The target is a polymerase beta nucleotidyltransferase domain-containing protein from Bacillota.

Target sequence: MIQQKHIIKCNLSDAIIRDMEAIAKRYPIRKIVLFGSRARGDNRINSDIDIAIYTFSDFDCNNEGGFVSEIEDINTLLKFDIVFMNDVNDSKLISNINRDGVVIYERL

Starting nanobody, numbered sequentially along the chain: EVQLVESGGGVVQPGGSLRLSCAASGFSIRYSKLYWYRQAAGIERELIASITPGGKTAYVDSVKGRFTISRDNSENTMYLQMNSLRAEDTGLYYCASYYHSSGGGVFVIYEYWGQGTLVTVSS

Predicted complex (target, then binder):
Amino acid sequence: MIQQKHIIKCNLSDAIIRDMEAIAKRYPIRKIVLFGSRARGDNRINSDIDIAIYTFSDFDCNNEGGFVSEIEDINTLLKFDIVFMNDVNDSKLISNINRDGVVIYERL
Amino acid sequence: EVQLVESGGGVVQPGGSLRLSCAASGFSIRYSKLYWYRQAAGIERELIASITPGGKTAYVDSVKGRFTISRDNSENTMYLQMNSLRAEDTGLYYCASYYHSSGGGVFVIYEYWGQGTLVTVSS
């Protein structure tokens, strides 16, 4: 398992990554995984930022609303597509994230 | 029922100004990131500006310094102030917002779009 990854072929700046990490530390977030075209490196310059969120069991709807609001407040033109993996039943999506995903934040 | 309604488009000479409005109903814009797009004839829709819930703004290079996006949460309305207009700014202007839902074990992103307002820059 790669502990830290760089997204070489996408326009996901270090500033956006640092902002996401800072937000994640304030919430019961276990892991954030970049997926989709930016993770594969075949994105367009204006492609969405696809992130999968893995949470601890004490993550509730108030945490969800707050977390999404803070991610949405990151200073970028780009749109975030935020997926909470605790709620996902789509086995193909899960497989794609496990195959292509780039871990950008993880807490032990 | 969620709606976004654009207004303020029209015909203007090069160098002129227009102010577009995007009035939202059926939801509060207070917690939403909001977007302006434009579409010229025969060209795919282009994202040109965005404003975060906290009021941070970003622009594509072609409009930076000429266009200003703003929001008024109390009137549930977003604006686009367009100055120093050029012929290449001609097009249909759309506002958009996205809503994240996690109900029922499926995460869904809902897209809300206005009908568009036409801006024509011609001499």
């Amino acid at each position: 398992m790669i502990q830290q990854k760089h997204i070489i072929k996408c326009n996901l700046s270090d500033a956006i990554i640092r902002d996401m990490e800072a937000i994640a530390k304030r919430y019961p977030i276990r892991k954030i995984v970049l997926f989709g075209s930016r993770a594969r490196g075949d994105n367009r310059i204006n492609s969405d930022i696809d992130i999968a969120i893995y949470t601890f069991s004490d993550f509730d709807c108030n945490n969800e609303g707050g977390f999404v609001s803070e991610i949405e407040d990151i200073n970028t033109l780009l749109k975030f597509d935020i997926v909470f993996m605790n709620d996902v039943n789509d086995s193909k999506l899960i497989s794609n994230i496990n195959r292509d995903g780039v871990v950008i934040y993880e807490r032990l | 029922e969620v709606q976004l309604v654009e207004s303020g488009g029209g015909v203007v000479q090069p160098g002129g100004s227009l102010r577009l409005s995007c009035a939202a109903s059926g939801f509060s814009i207070r917690y939403s990131k909001l977007y302006w797009y434009r579409q010229a004839a025969g060209i795919e829709r282009e994202l040109i500006a965005s404003i975060t819930p906290g009021g941070k703004t970003a622009y594509v290079d072609s409009v930076k310094g000429r266009f200003t996006i703003s929001r008024d949460n109390s009137e549930n309305t977003m604006y686009l102030q367009m100055n120093s207009l050029r012929a290449e700014d001609t097009g249909l202007y759309y506002c958009a917002s996205y809503y994240h839902s996690s109900g029922g074990g499926v995460f869904v992103i809902y897209e809300y779009w206005g009908q568009g307002t036409l801006v024509t820059v011609s001499s």

Every structure and binding effect described here is computed rather than measured.

In terms of binding the target, swapping A to K at position 58 is predicted to make the binder far inferior to the starting design, which stays the running best. A58, in CDR2, rests against the target's L77, and with lysine there the complex has no reliable pose. A long, charged side chain is probably a poor fit beside that leucine.

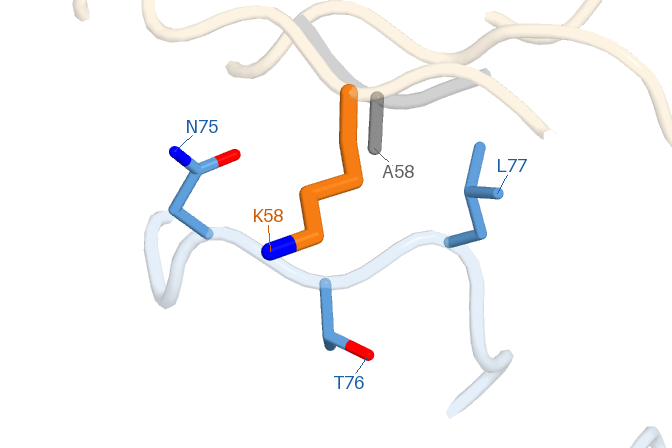
A to K at position 58 near target N75, T76 and L77, with the old side chain gray, the new one orange and the target's residues blue. Here and below, any dashes link polar atoms that lie close in one sampled model; the text goes by what most predictions agree on, which may be fewer bonds.

With A to L at position 58 and S to G at position 102, predicted binding is greatly diminished. The swaps replace the alanine against target L77 and remove a CDR3 hydroxyl that hydrogen-bonds to target E64, and no convincing pose emerges. Leucine is hydrophobic, so size may be the trouble at 58, though the glycine could also be responsible.

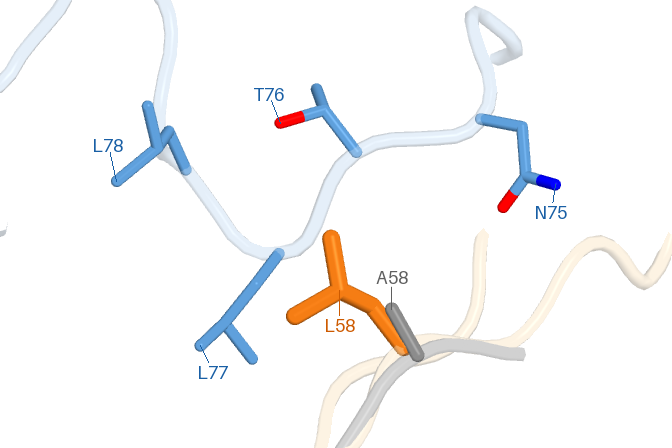
A to L at position 58, laid onto the earlier pose beside target N75 through L78.

The variant with Y to V at position 98 and G to H at position 105 is expected to bind less avidly than the running best. In CDR3, Y98 lies against target K79, while G105 only grazes target D87, V88 and N89. Valine may be too short to replace the ring, or the loop may need glycine's flexibility, but the pose is too uncertain to tell.

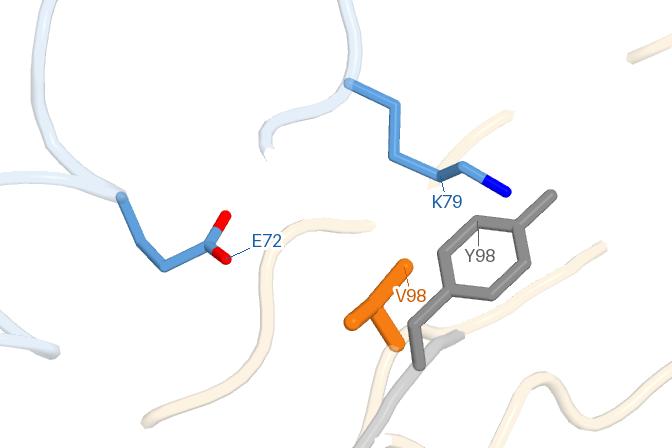
Y to V at position 98, with target E72 and K79.

The binder is altered by S to V at position 50 and G to Q at position 105, and its modelled grip loosens. S50 in CDR2 sits against target L77, and the variant cannot be placed with confidence. A branched valine might crowd that leucine, although the loss of G105 is an equally open explanation.

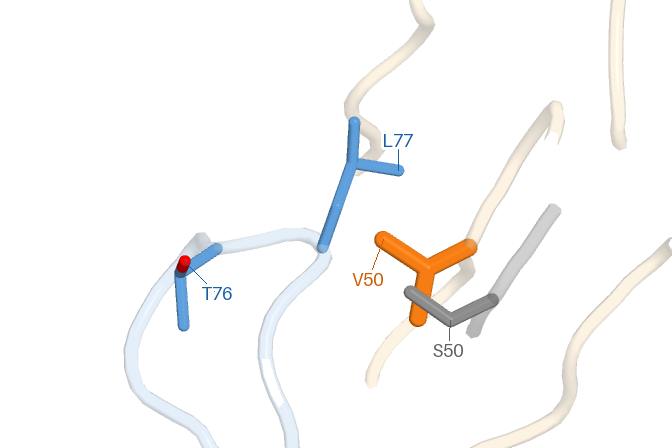
S to V at position 50, with target T76 and L77.

Swapping G to S at position 54 makes the binder superior to the running best in predicted binding. The glycine, in CDR2, hydrogen-bonds to target D73 through its backbone. Serine keeps that bond and adds one from its hydroxyl, a natural partner for a carboxylate and the likely source of the gain. This variant becomes the running best.

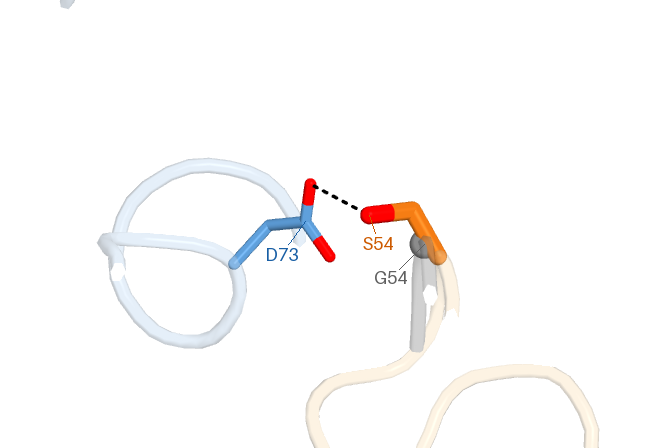
G to S at position 54, with target D73.

With P to K at position 53, computed binding is diminished. Proline leans on target D73, whereas lysine hydrogen-bonds to target S69 and, through its backbone, to D73. Elsewhere, the binder's S50 loses the hydrogen bond it makes to the target's L77 backbone in the running best. That trade does not clearly explain the drop, and the swap is not kept.

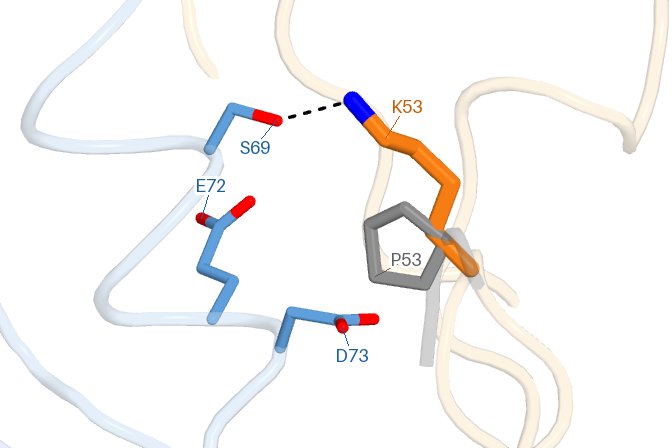
P to K at position 53, with target S69, E72 and D73.

The variant with S to Y at position 50 and F to Y at position 107 is expected to bind far less avidly than the running best. S50 hydrogen-bonds to the backbone of target T76 and L77, while F107 in CDR3 covers target I82, V83, F84 and D87. No dependable pose remains. Tyrosine in a serine-sized space seems the likelier problem, but neither swap is tested alone.

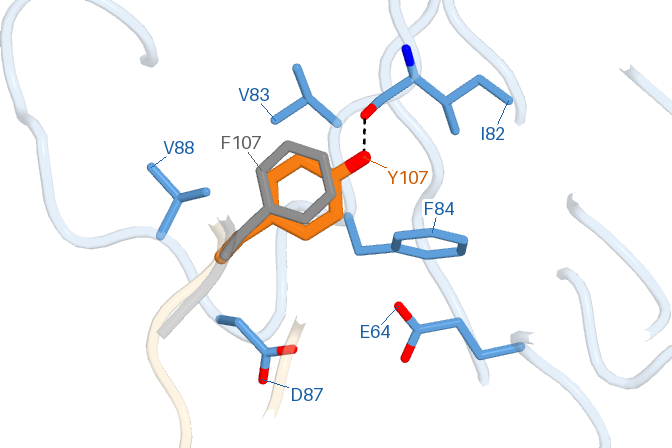
F to Y at position 107, with target E64, I82, V83, F84, D87 and V88.

The binder takes Y to H at position 98 and H to Y at position 100, and its predicted grip loosens sharply. H98 still lies against target K79. Position 100, also in CDR3, leaves target I82 for V68 and E72, hydrogen-bonding to the latter. The binder's E111 gains a salt bridge to target K79, while its S50 loses the bond to the target's L77 backbone. These contacts look reasonable and do not account for so large a fall.

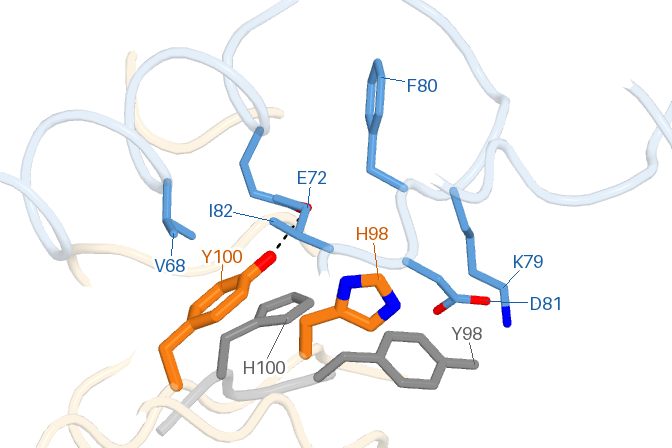
Y to H at position 98 and H to Y at position 100, with target V68, E72 and K79 through I82.

In predicted binding, P to K at position 53 together with T to S at position 57 makes the binder superior to the running best. K53 hydrogen-bonds to target S69 and keeps the contact proline had with target D73. Position 57, also in CDR2, only brushes target N75 before and after. Since the lysine alone fares worse on the same background, S57 appears to make the difference, though its contacts don't show how. Both swaps are carried forward.

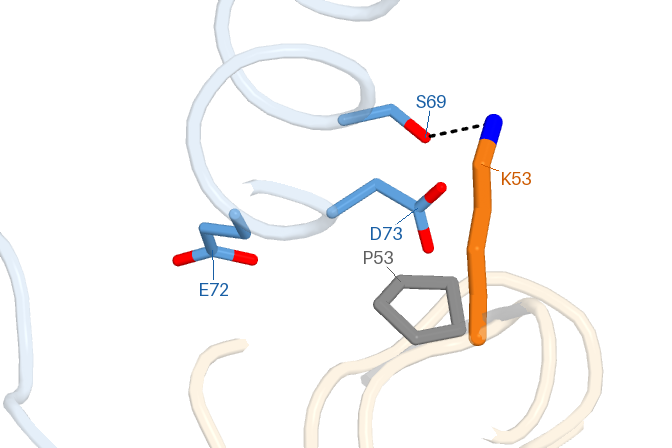
P to K at position 53, shown beside target S69, E72 and D73.

With K to S at position 33 and F to K at position 107, modelled binding is greatly diminished. K33 in CDR1 lies along target E72 and hydrogen-bonds to the backbone of target T76 and L78, a reach serine probably cannot match. In the running best, F107 now sits against C61 and E64 on the target's helix. Either replacement could be costly, and the variant has no trustworthy pose to inspect.

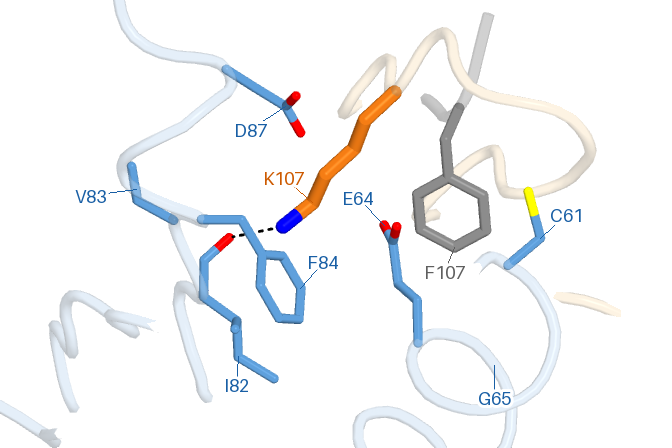
F to K at position 107, with target C61, E64, G65, I82, V83, F84 and D87.

The variant with K to I at position 33 and F to Y at position 107 is expected to bind far less avidly than the running best. Its placement is again unresolved. Isoleucine has no amino group to offer the target's T76 and L78 backbone, and tyrosine adds a hydroxyl to the ring that meets target C61 and E64. Losing the lysine is the more drastic change chemically, but the two effects cannot be separated.

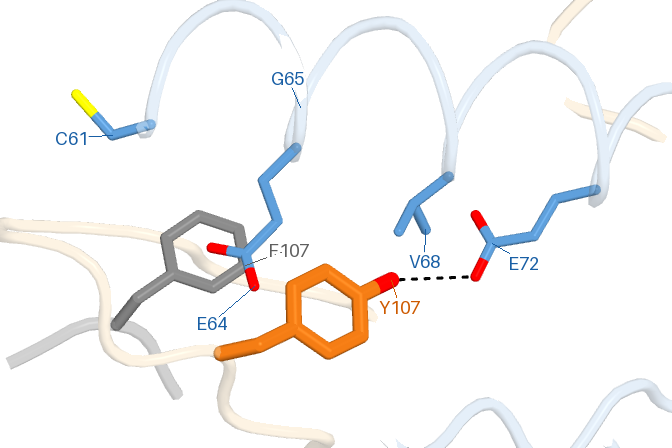
F to Y at position 107, with target C61, E64, G65, V68 and E72.

The binder is altered by Y to H at position 98 and H to W at position 100, and its computed grip becomes much looser. H98 keeps the contact with target K79 and adds a hydrogen bond to target E72. H100 rests on target V68, but tryptophan finds no lasting contact, and the binder's F107 picks up V68 instead. The binder's K33 and S50 lose their bonds to the backbone of target L78 and L77, and framework E44 loses its salt bridge to target R44. Such scattered losses suggest that the whole binder shifts.

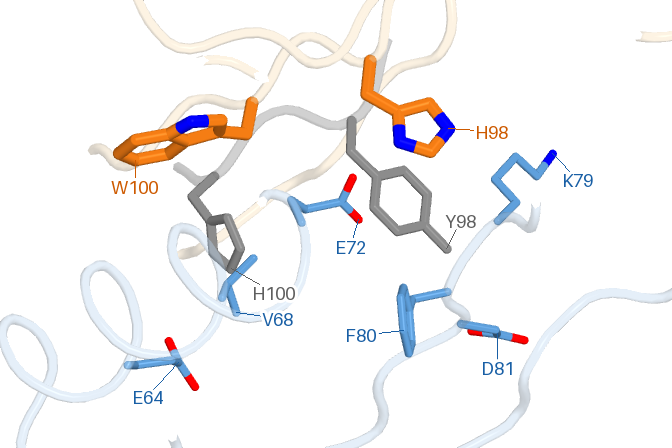
Y to H at position 98 and H to W at position 100, with target E64, V68, E72 and K79 through D81.

Swapping K to R at position 56 and F to D at position 107 leaves the binder inferior to the running best in predicted binding. K56 in CDR2 forms a salt bridge with target D73 and hydrogen-bonds to its backbone, whereas arginine retains only the contact with target N75. D107 puts a negative charge near target E64, where repulsion is likely. The binder's K53 gains bonds to target S69 and D73, and its S57 to target N75, but these apparently fall short, and S50 again loses its bond to the target's L77 backbone.

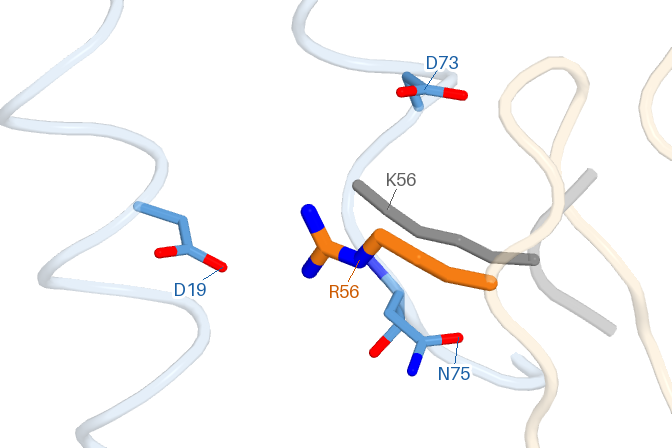
K to R at position 56, with target D19, D73 and N75.

With S to N at position 54 and Y to N at position 98, predicted binding is enhanced. N54 keeps the backbone and side-chain hydrogen bonds to target D73 and also nestles against it. N98 gives up target K79 for a hydrogen bond to target E72. Meanwhile the binder's K53 gains a salt bridge to target D73 and a bond to the target's S69 backbone, and F107 reaches target G65. Amide donors plausibly suit this acidic end of the helix, though neither swap can take the credit alone. Both enter the running best.

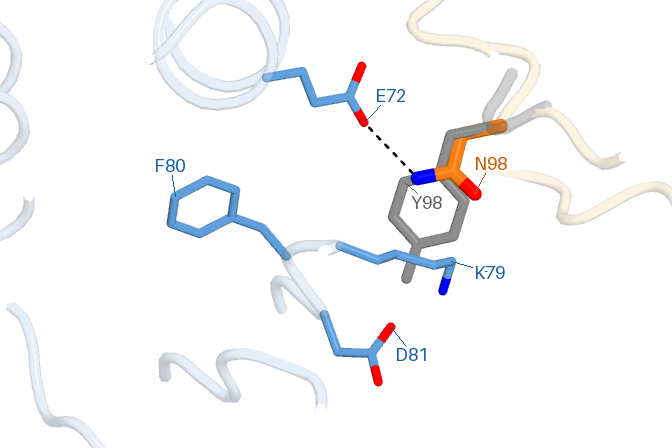
Y to N at position 98, with target E72, K79, F80 and D81.

The binder takes S to N at position 50 and I to V at position 109, and its modelled grip loosens greatly. N50 still touches target L77, but its hydrogen bond moves from that residue's backbone to that of T76. In CDR3, the shorter valine loses isoleucine's contact with target V68. The binder's K33 trades the backbone of target L78 for that of E72 and I74, its Y35 leaves target K79, and its E44 parts from target R44. Either modest swap may be enough to reseat the interface.

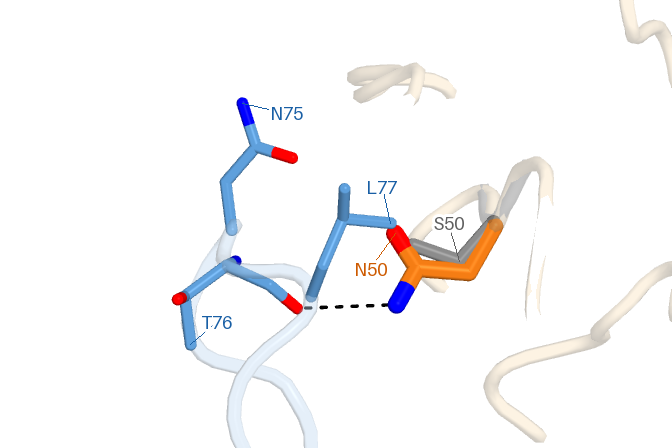
S to N at position 50, with the old binder laid onto the new pose near target N75, T76 and L77.

Swapping K to W at position 33 and S to H at position 57 is predicted to make the binder far inferior to the running best. No credible pose is found. Tryptophan is unlikely to reproduce lysine's bonds to the backbone of target T76 and L78. S57 hardly meets target N75, but that position seems to matter alongside K53, so histidine may share the blame.

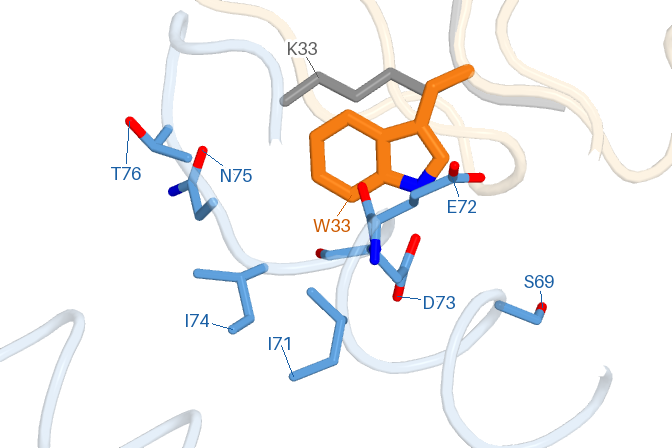
K to W at position 33, laid onto the earlier pose near target S69 and I71 through T76.

The best design overall carries P to K at position 53, G to N at position 54, T to S at position 57 and Y to N at position 98. It is predicted to bind far better than the starting design, with moderate confidence in the modelled interface.

Its sequence: EVQLVESGGGVVQPGGSLRLSCAASGFSIRYSKLYWYRQAAGIERELIASITKNGKSAYVDSVKGRFTISRDNSENTMYLQMNSLRAEDTGLYYCASNYHSSGGGVFVIYEYWGQGTLVTVSS

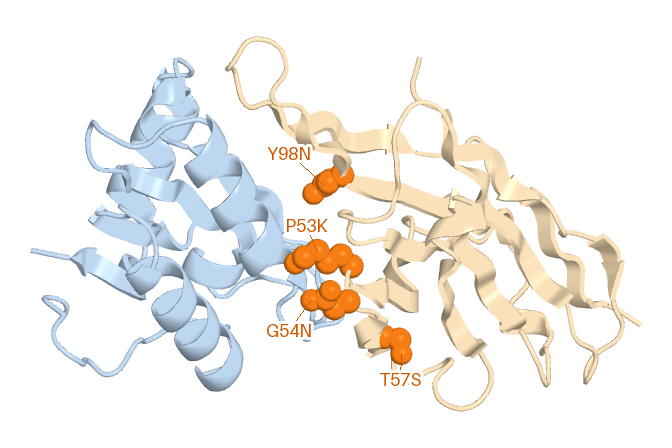
The whole final complex, with the target pale blue, the binder pale orange and the side chains that differ from the start as orange spheres.

For this target, the predictions favor hydrogen-bond donors and positive charge around its acidic E72 and D73. The binder's T52, K53, N54 and K56 surround D73, while its N98 and H100 bond to E72. Position 54 suits a small polar side chain, and lysine at 53 is favored only in the company of S57.

Along the target's T76 to K79 loop, they favor a lysine at binder position 33 to reach the backbone, and small residues at 50 and 58 that join framework L47 around target L77. The binder's Y35 and E111 meet target K79, and its E44 pairs with target R44. On the helix, hydrophobic F107 covers target C61, E64, G65 and V68, with the binder's H100 and I109 also against V68.

The predictions argue against replacing K33, enlarging positions 50, 58 or 100, and placing an acid near target E64. Most of those warnings come from paired swaps, so they are less certain for any single position than the one against lysine at 58.